Engineer: The target is a DUF4160 domain-containing protein from the Bacteroidota/Chlorobiota group, possibly one domain of a longer chain: MPTVFEILGYRFFFYSNESNEPIHVHVEKGDAEAKIWMNPILEQYAYGFKSRERKEIIKLAKENSDKIIKSWNEHFKK
The binder is a nanobody, and this is the working design at the outset: QVQLQESGGGLEQPGGSLRLSCATSGVIFSDIVPGWYRQAPGKQRELVATFTRSGEIFYADFVEGRFTISRDNAKNTVYLQMNGLRPEDTAVYYCHAINIKKRRRRLPHYWGQGTQVTVSS

Structure prediction before any mutation:
């Protein structure tokens, strides 16, 4: 489960089995977790995050989208 | 025991239409986020369309506006309307659901047995 980055206690990462899904990133903090599609950026689900945190996660995904996309391509397929 | 049962597959000509249905049981329908995947022979399973937790819809790029996902909460049923069918849409189509109400780190995923869609060339 490679970490893409960690910001404000949020860990953005990939599971190893996601190569055939549209590009997305998983986010965790404590027991909370989310899945965010990247094209377009859209929350698939979030569990255990407060409303403010869900908005913050989307903002961070948008601000770091180039890094997430680059890491996805390097990890799963070029 | 959660069950997802697909129906509505079959043989169609290019440009034709099919409507797939997925009946769900053994789970509270409002607790799941349903979607559709497909798998062509020799290929890996891929997303076609899914609802999000907030009720928005995400489509894979290859759909290109030809397919529409919908649901009927009173019938606990998810649909995929497939228009403009192409030979490359030939695959087994699987109903999928994520239970978003379970309190655990990995949310449960459920899969149907699939329904065959064949588009002649």
């Amino acid at each position: 489960m490679p970490t893409v980055f960690e910001i404000l206690g949020y860990r953005f990462f990939f599971y190893s089995n996601e190569s055939n899904e549209p590009i997305h990133v998983h986010v965790e903090k404590g027991d909370a977790e989310a899945k965010i599609w990247m094209n377009p950026i859209l929350e698939q689900y979030a569990y255990g995050f407060k409303s403010r945190e869900r908005k913050e996660i989307i903002k961070l995904a948008k601000e770091n989208s180039d890094k997430i996309i680059k890491s996805w391509n390097e990890h799963f397929k070029k | 025991q959660v069950q997802l049962q697909e129906s509505g597959g079959g043989l169609e000509q290019p440009g034709g239409s099919l409507r797939l249905s997925c009946a769900t049981s053994g789970v509270i329908f409002s607790d799941i986020v349903p979607g559709w995947y497909r798998q062509a022979p020799g290929k890996q399973r891929e997303l076609v369309a899914t609802f999000t937790r907030s009720g928005e819809i995400f489509y894979a790029d290859f759909v290109e506006g030809r397919f529409t996902i919908s649901r009927d909460n009173a019938k606990n049923t998810v649909y995929l309307q497939m228009n403009g069918l192409r030979p490359e849409d030939t695959a087994v189509y699987y109903c999928h659901a994520i239970n978003i109400k379970k309190r655990r780190r990995r949310l449960p995923h459920y899969w149907g047995q699939g329904t065959q869609v064949t588009v002649s060339s």
Where do they meet?

Analyst: Both chains are numbered sequentially as shown. Everything here about structure or binding is computed; none of it has been measured. In the starting model, the binder covers the target's strand from Leu42 to Tyr47, along with Trp37 and nearby loops holding Asn20, Glu21, Pro22, Asn39 and Pro40. Binder CDR2 does much of the work. Thr50 hydrogen-bonds to target Gln44, Phe51 reaches the same residue through its backbone, and Phe58 sits against Pro22, Trp37, Asn39, Pro40 and Leu42. CDR3 adds Ile98 and Leu107 against Tyr45, Arg103 against Tyr47, Arg106 against Tyr15, and an Arg105 salt bridge with Glu28. From the framework, Tyr37 hydrogen-bonds to Glu21, Gln44 to Asn20, and Leu47 sits on Pro22 and Trp37.

Engineer: Take a candidate with two CDR2 mutations, T50F and R53F. How does it fare?

Analyst: It ranks far lower, so the working design stands. Thr50 had its hydrogen bond to target Gln44. Arg53 paired backbone to backbone with Gln44, lay against Tyr45, and used its side chain to hydrogen-bond to the backbone of Ala46. The model finds no reliable placement for either new Phe. A likely reason is that Phe side chains cannot replace those polar bonds, though the two mutations are not separated.

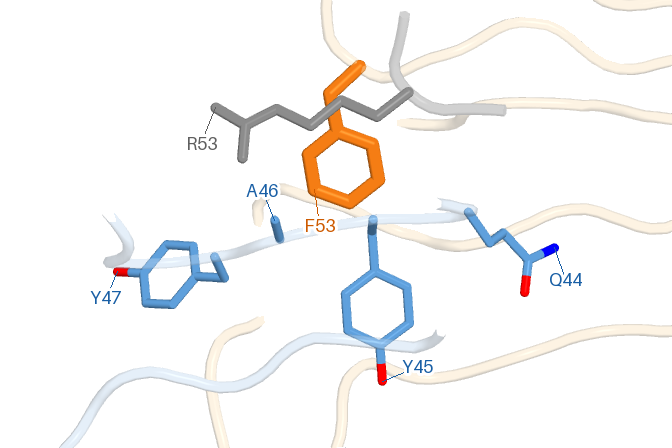
Close-up of R53F near target Gln44, Tyr45, Ala46 and Tyr47, with the old side chain in gray, the new one in orange and the target's residues in blue. The close-ups each come from a single predicted structure, whose polar contacts are dashed; only those that persist from model to model count as bonds in the text.

Engineer: What about F58W in CDR2 together with R105Y in CDR3?

Analyst: The predicted effect is strongly negative, and neither mutation is kept. Phe58 had its broad contact with Pro22, Trp37, Asn39, Pro40 and Leu42, while Arg105 had a salt bridge with Glu28. Neither replacement gets a trustworthy position. Tyr cannot keep the salt bridge, and Trp may be too large for the Phe site, but the pair leaves the blame undivided.

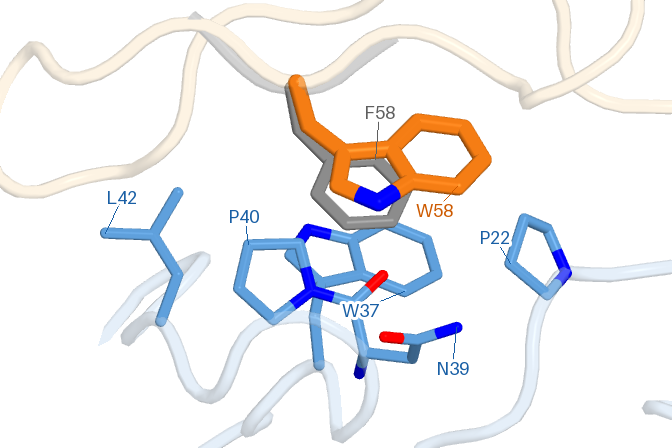
Close-up of F58W laid onto the earlier design's pose, with target Pro22, Trp37, Asn39, Pro40 and Leu42.

Engineer: And F58L by itself?

Analyst: This candidate is predicted to be deleterious, and the working design is unchanged. Leu58 still touches Pro22 and Trp37 but gives up Asn39, Pro40 and Leu42. Elsewhere, binder Leu47 gains a backbone-to-backbone hydrogen bond with Asn20, and binder Arg53 gains a salt bridge with Glu43. Those gains do not make up the difference, perhaps because Leu is smaller than Phe and lacks its flat aromatic ring.

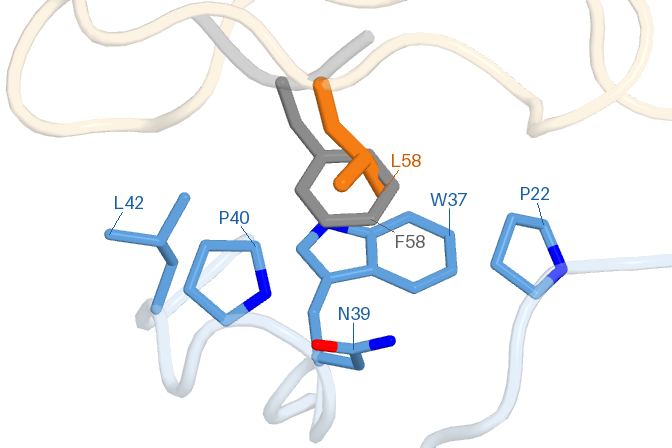
Close-up of F58L, with target Pro22, Trp37, Asn39, Pro40 and Leu42.

Engineer: Same position, F58M?

Analyst: Predicted affinity is lower here too, and Phe58 stays. Met is long, flexible and greasy, yet the model cannot place it with confidence, so its new contacts are unknown. What it replaces is the five-residue contact made by Phe, and the loss of the aromatic ring is a plausible reason.

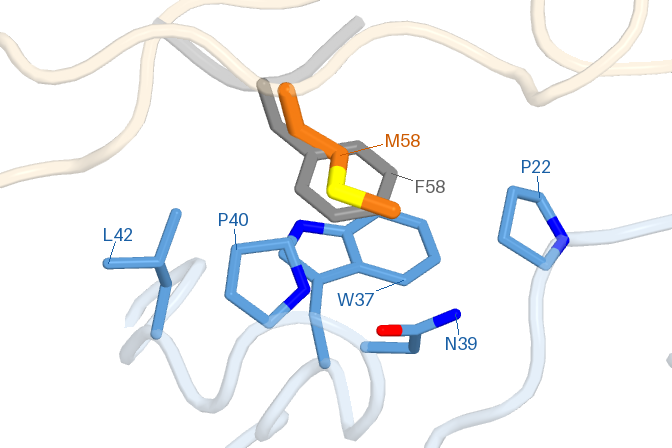
Close-up of F58M, with target Pro22, Trp37, Asn39, Pro40 and Leu42.

Engineer: Moving to CDR3, what does L107I do?

Analyst: It is expected to hurt, so Leu107 remains. The contacts don't say why: Ile107 rests on Tyr45 just as Leu107 did, and binder Gln44 even gains a hydrogen bond to Ser19. Leu and Ile are equally greasy and differ only in where they branch.

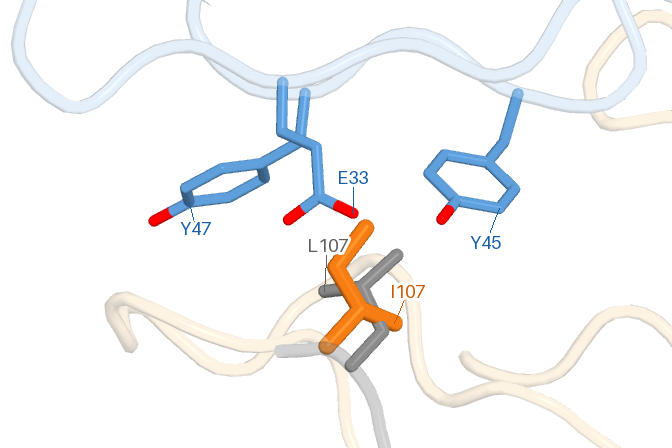
Close-up of L107I, with target Glu33, Tyr45 and Tyr47.

Engineer: And L107R?

Analyst: This one ranks far lower and is dropped. Leu107 sat against Tyr45; the model offers no dependable position for Arg107. A long, charged side chain is probably a poor substitute for a compact greasy one against that ring.

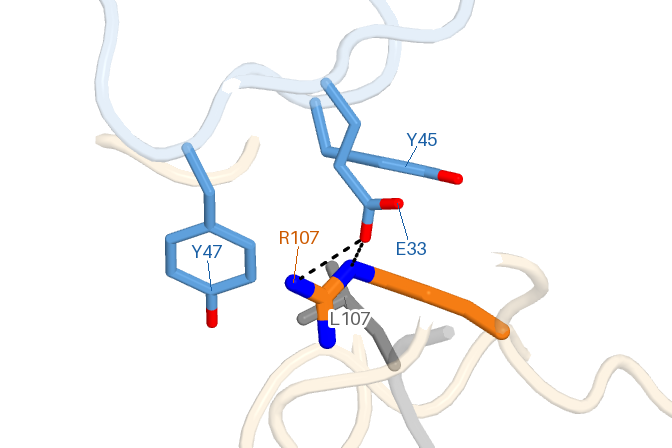
Close-up of L107R, with target Glu33, Tyr45 and Tyr47.

Engineer: Next, E56L in CDR2 paired with R106Y in CDR3.

Analyst: The pair is predicted to be neutral, and the working design is kept. Leu56 lies on Leu42, as Glu56 did. Arg106 had been against Tyr15, whereas Tyr106 holds no lasting contact with the target. Losing that touch seems to cost little in this combination, although one mutation could be masking the other.

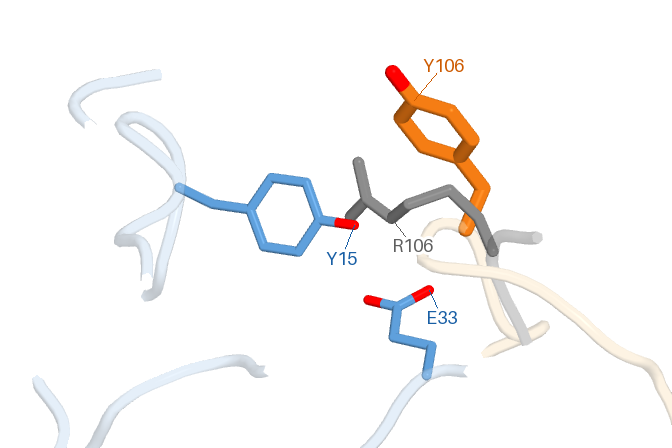
Close-up of R106Y, with target Tyr15 and Glu33.

Engineer: How about two CDR3 mutations, K102E and R106G?

Analyst: No real change is predicted, and neither is carried forward. Residue 102 only grazes Tyr47, whether it is Lys or Glu. Gly106 loses the contact with Tyr15 and just brushes Glu33. The Tyr15 contact again looks dispensable, with the same caution about paired mutations.

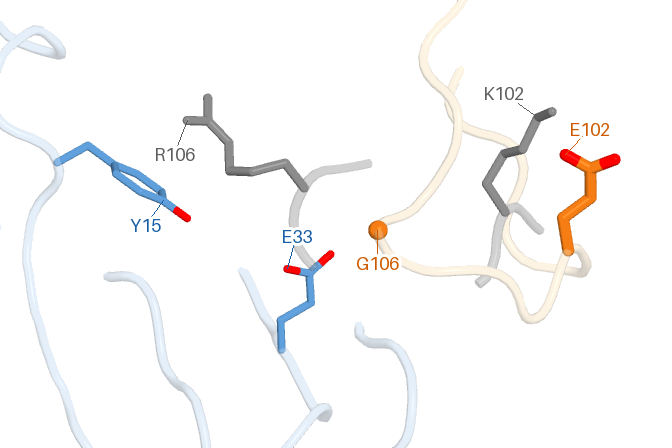
Close-up of R106G and K102E, with target Tyr15 and Glu33.

Engineer: Now V33L in CDR1 with R103K in CDR3.

Analyst: The pair is predicted to be beneficial, and it becomes the working design. The contacts do not explain this. Residue 33 only skims target Gln44 before and after, and Lys103 touches Tyr47 more lightly than Arg103 did. Lys keeps the positive charge, but nothing shows which mutation helps.

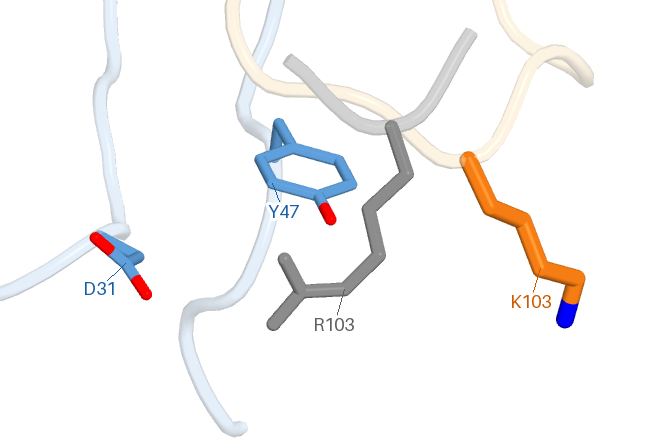
Close-up of R103K, with target Asp31 and Tyr47.

Engineer: On that new background, R53D and S54R, side by side in CDR2?

Analyst: This candidate ranks higher, and both mutations are carried forward. Arg53 had sat close to the target's own Arg54, like charge near like. Asp53 forms a salt bridge with that target Arg54 while keeping the backbone pairing with Gln44, the contact with Tyr45 and the side-chain bond to the backbone of Ala46. Binder Ser54 barely met Leu42 and Glu43; binder Arg54 forms a salt bridge with Glu43. Leu33 also settles on target Gln44. Against this, the backbone bond from binder Gln44 to Asn20 and the Glu56 contact with Leu42 disappear, Asp53 lies near Glu43, and binder Arg54 lies near target Arg54. Better-matched charges are the likely reason, with credit shared by the pair.

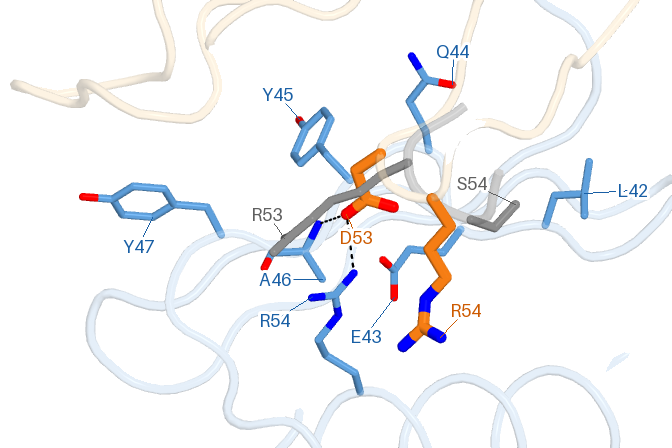
Close-up of R53D and S54R, with target Leu42, Glu43, Gln44, Tyr45, Ala46, Tyr47 and Arg54.

Engineer: What happens with F51S plus F58L?

Analyst: Predicted affinity is much lower, and the working design holds. Phe51's backbone bond to target Gln44 gives way to a faint touch from Ser51. Leu58 keeps Trp37 and Pro40 but loses Pro22, Asn39 and Leu42. Binder Gln44 also loses its contacts with Asn20, and Asp53 its contact with Glu43; Thr52 gains Leu42. Two large aromatic side chains are gone at once, which probably matters, but their shares can't be told apart.

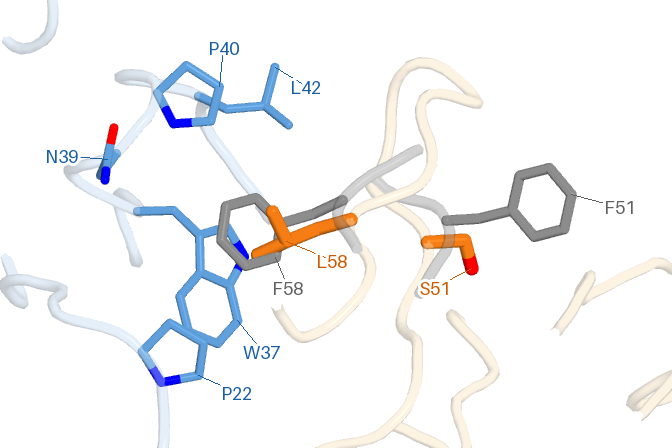
Close-up of F58L and F51S, with target Pro22, Trp37, Asn39, Pro40 and Leu42.

Engineer: F51R, alone?

Analyst: It is expected to hurt badly, and Phe51 stays. The backbone bond to target Gln44 survives, but the whole binder shifts. Leu33 leaves target Gln44, Tyr37 loses its bond to Glu21, and binder Gln44 loses its bond to Asn20. Tyr37 moves onto Pro22 and Trp37, and binder Arg54 onto target Arg54. Since Phe51's side chain has no listed target contact, it may matter for the loop's shape, a role that charged Arg would fill poorly.

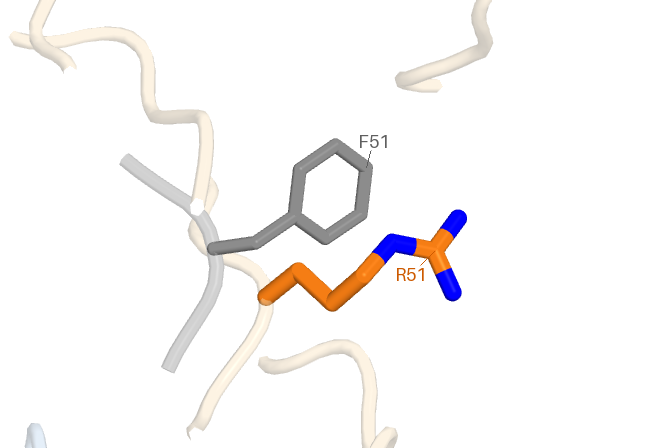
Close-up of F51R, with no target residue close enough to be drawn.

Engineer: T52N, also in CDR2?

Analyst: The predicted effect is strongly negative, and Thr52 is retained. Thr52 lay on Glu43 and Gln44; Asn52 keeps only Gln44. The pose shifts again, with the same losses by Leu33, Tyr37 and binder Gln44. Tyr37 picks up Pro22 and Trp37, and Ile98 picks up target Gln44. Asn is larger and more polar than Thr, which may disturb this close contact.

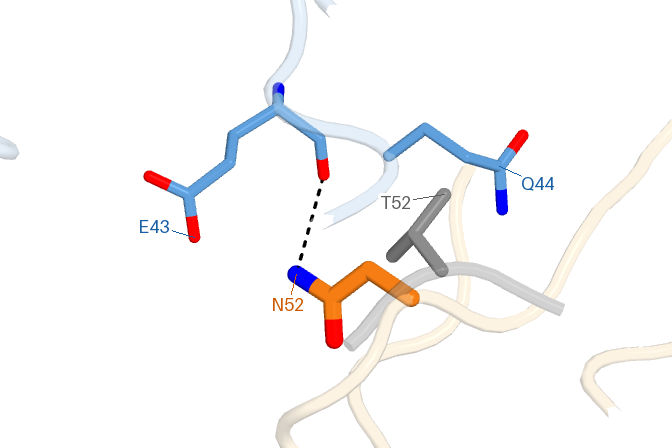
Close-up of T52N, with target Glu43 and Gln44.

Engineer: Then L33Q with F58G?

Analyst: This candidate ranks lower, and the working design is unchanged. Gln33 has no lasting target contact, where Leu33 had lain on target Gln44. Gly58 scarcely reaches Leu42, and the rest of Phe58's surface is lost. The binder shifts, losing Tyr37's bond to Glu21 and binder Gln44's contacts with Asn20, while Tyr37 gains Pro22 and Trp37 and Arg45 gains Pro22. Gly has no side chain to fill the space Phe leaves, a likely factor, though L33Q may contribute.

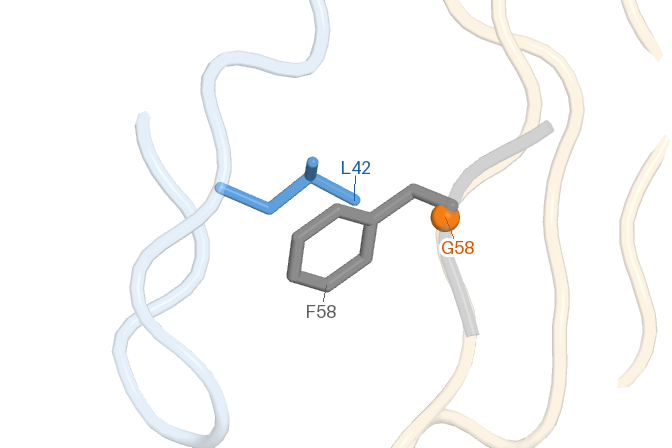
Close-up of F58G, with the old binder laid onto the new pose and target Leu42.

Engineer: N99G, in CDR3?

Analyst: It is predicted to be beneficial, and Gly99 joins the working design. Residue 99 has no steady target contact in either form. Nearby Ile98 gains target Gln44, while Leu33 loses it and binder Gln44 loses its side-chain bond to Asn20. That exchange does not clearly explain the gain; the extra backbone freedom of Gly may help the loop settle.

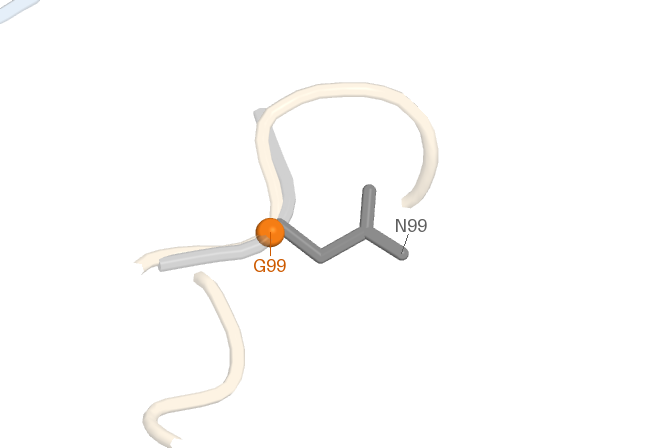
Close-up of N99G, with no target residue close enough to be drawn.

Engineer: F51M?

Analyst: Predicted affinity is lower, so Phe51 remains. Met51 keeps the backbone bond to target Gln44, and binder Arg54 even gains contact with Glu43. The listed contacts therefore don't account for the drop. Losing an aromatic side chain that may support the loop is one possibility.

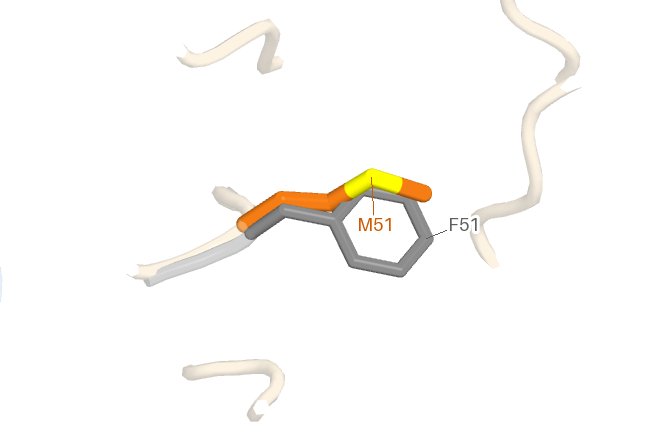
Close-up of F51M, with no target residue close enough to be drawn.

Engineer: And F58W with I100W?

Analyst: The pair ranks far lower and is not kept. Phe58 again gives up its five-residue contact, and Ile100 had only grazed Tyr47. Neither Trp is placed with any confidence. Extra bulk is a reasonable suspicion, but the two mutations stay entangled.

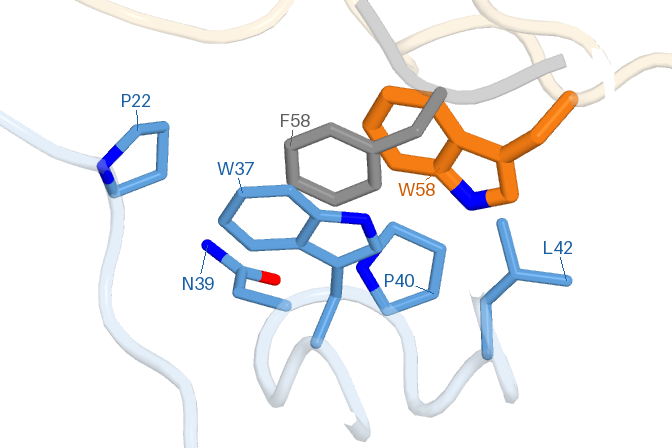
Close-up of F58W, with target Pro22, Trp37, Asn39, Pro40 and Leu42.

Engineer: Where does that leave the working design?

Analyst: The overall best carries V33L, R103K, R53D, S54R and N99G, and ranks far higher than the start in the predictions: QVQLQESGGGLEQPGGSLRLSCATSGVIFSDILPGWYRQAPGKQRELVATFTDRGEIFYADFVEGRFTISRDNAKNTVYLQMNGLRPEDTAVYYCHAIGIKKKRRRLPHYWGQGTQVTVSS
In its final model, Lys103 forms a salt bridge with Glu33 and hydrogen-bonds to the backbone of Asp31, contacts absent when R103K first came in.

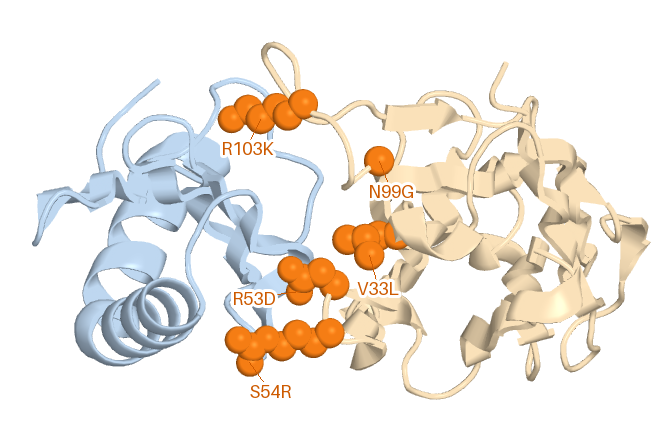
The whole final complex, with the target in pale blue, the binder in pale orange and the side chains that differ from the start as orange spheres.

Engineer: So what does this target want from a binder?

Analyst: The predictions favor Phe at position 58, over the greasy and aromatic patch of Pro22, Trp37, Pro40 and Leu42. Leu and Met each rank lower alone; Trp and Gly fail too, but only in pairs. Keep Phe51 as well: Met and Arg both hurt alone, even with its backbone bond to target Gln44 intact. Keep Thr52, small enough to lie on Glu43 and Gln44, since Asn is strongly disfavored.

Along the strand, match charges: an acid at 53 to meet target Arg54, and a base at 54 to meet Glu43. That advice rests on a pair. Position 53 also needs a side chain that can hydrogen-bond to the backbone of Ala46; Phe there, alongside T50F, fares very badly. In CDR3, hold Leu107 against Tyr45, avoiding Arg above all, and favor Gly99. Lys103 suits the acidic Glu33 in the final model, though its own share of the gain is unknown. Position 106 looks tolerant, as far as paired mutations can show.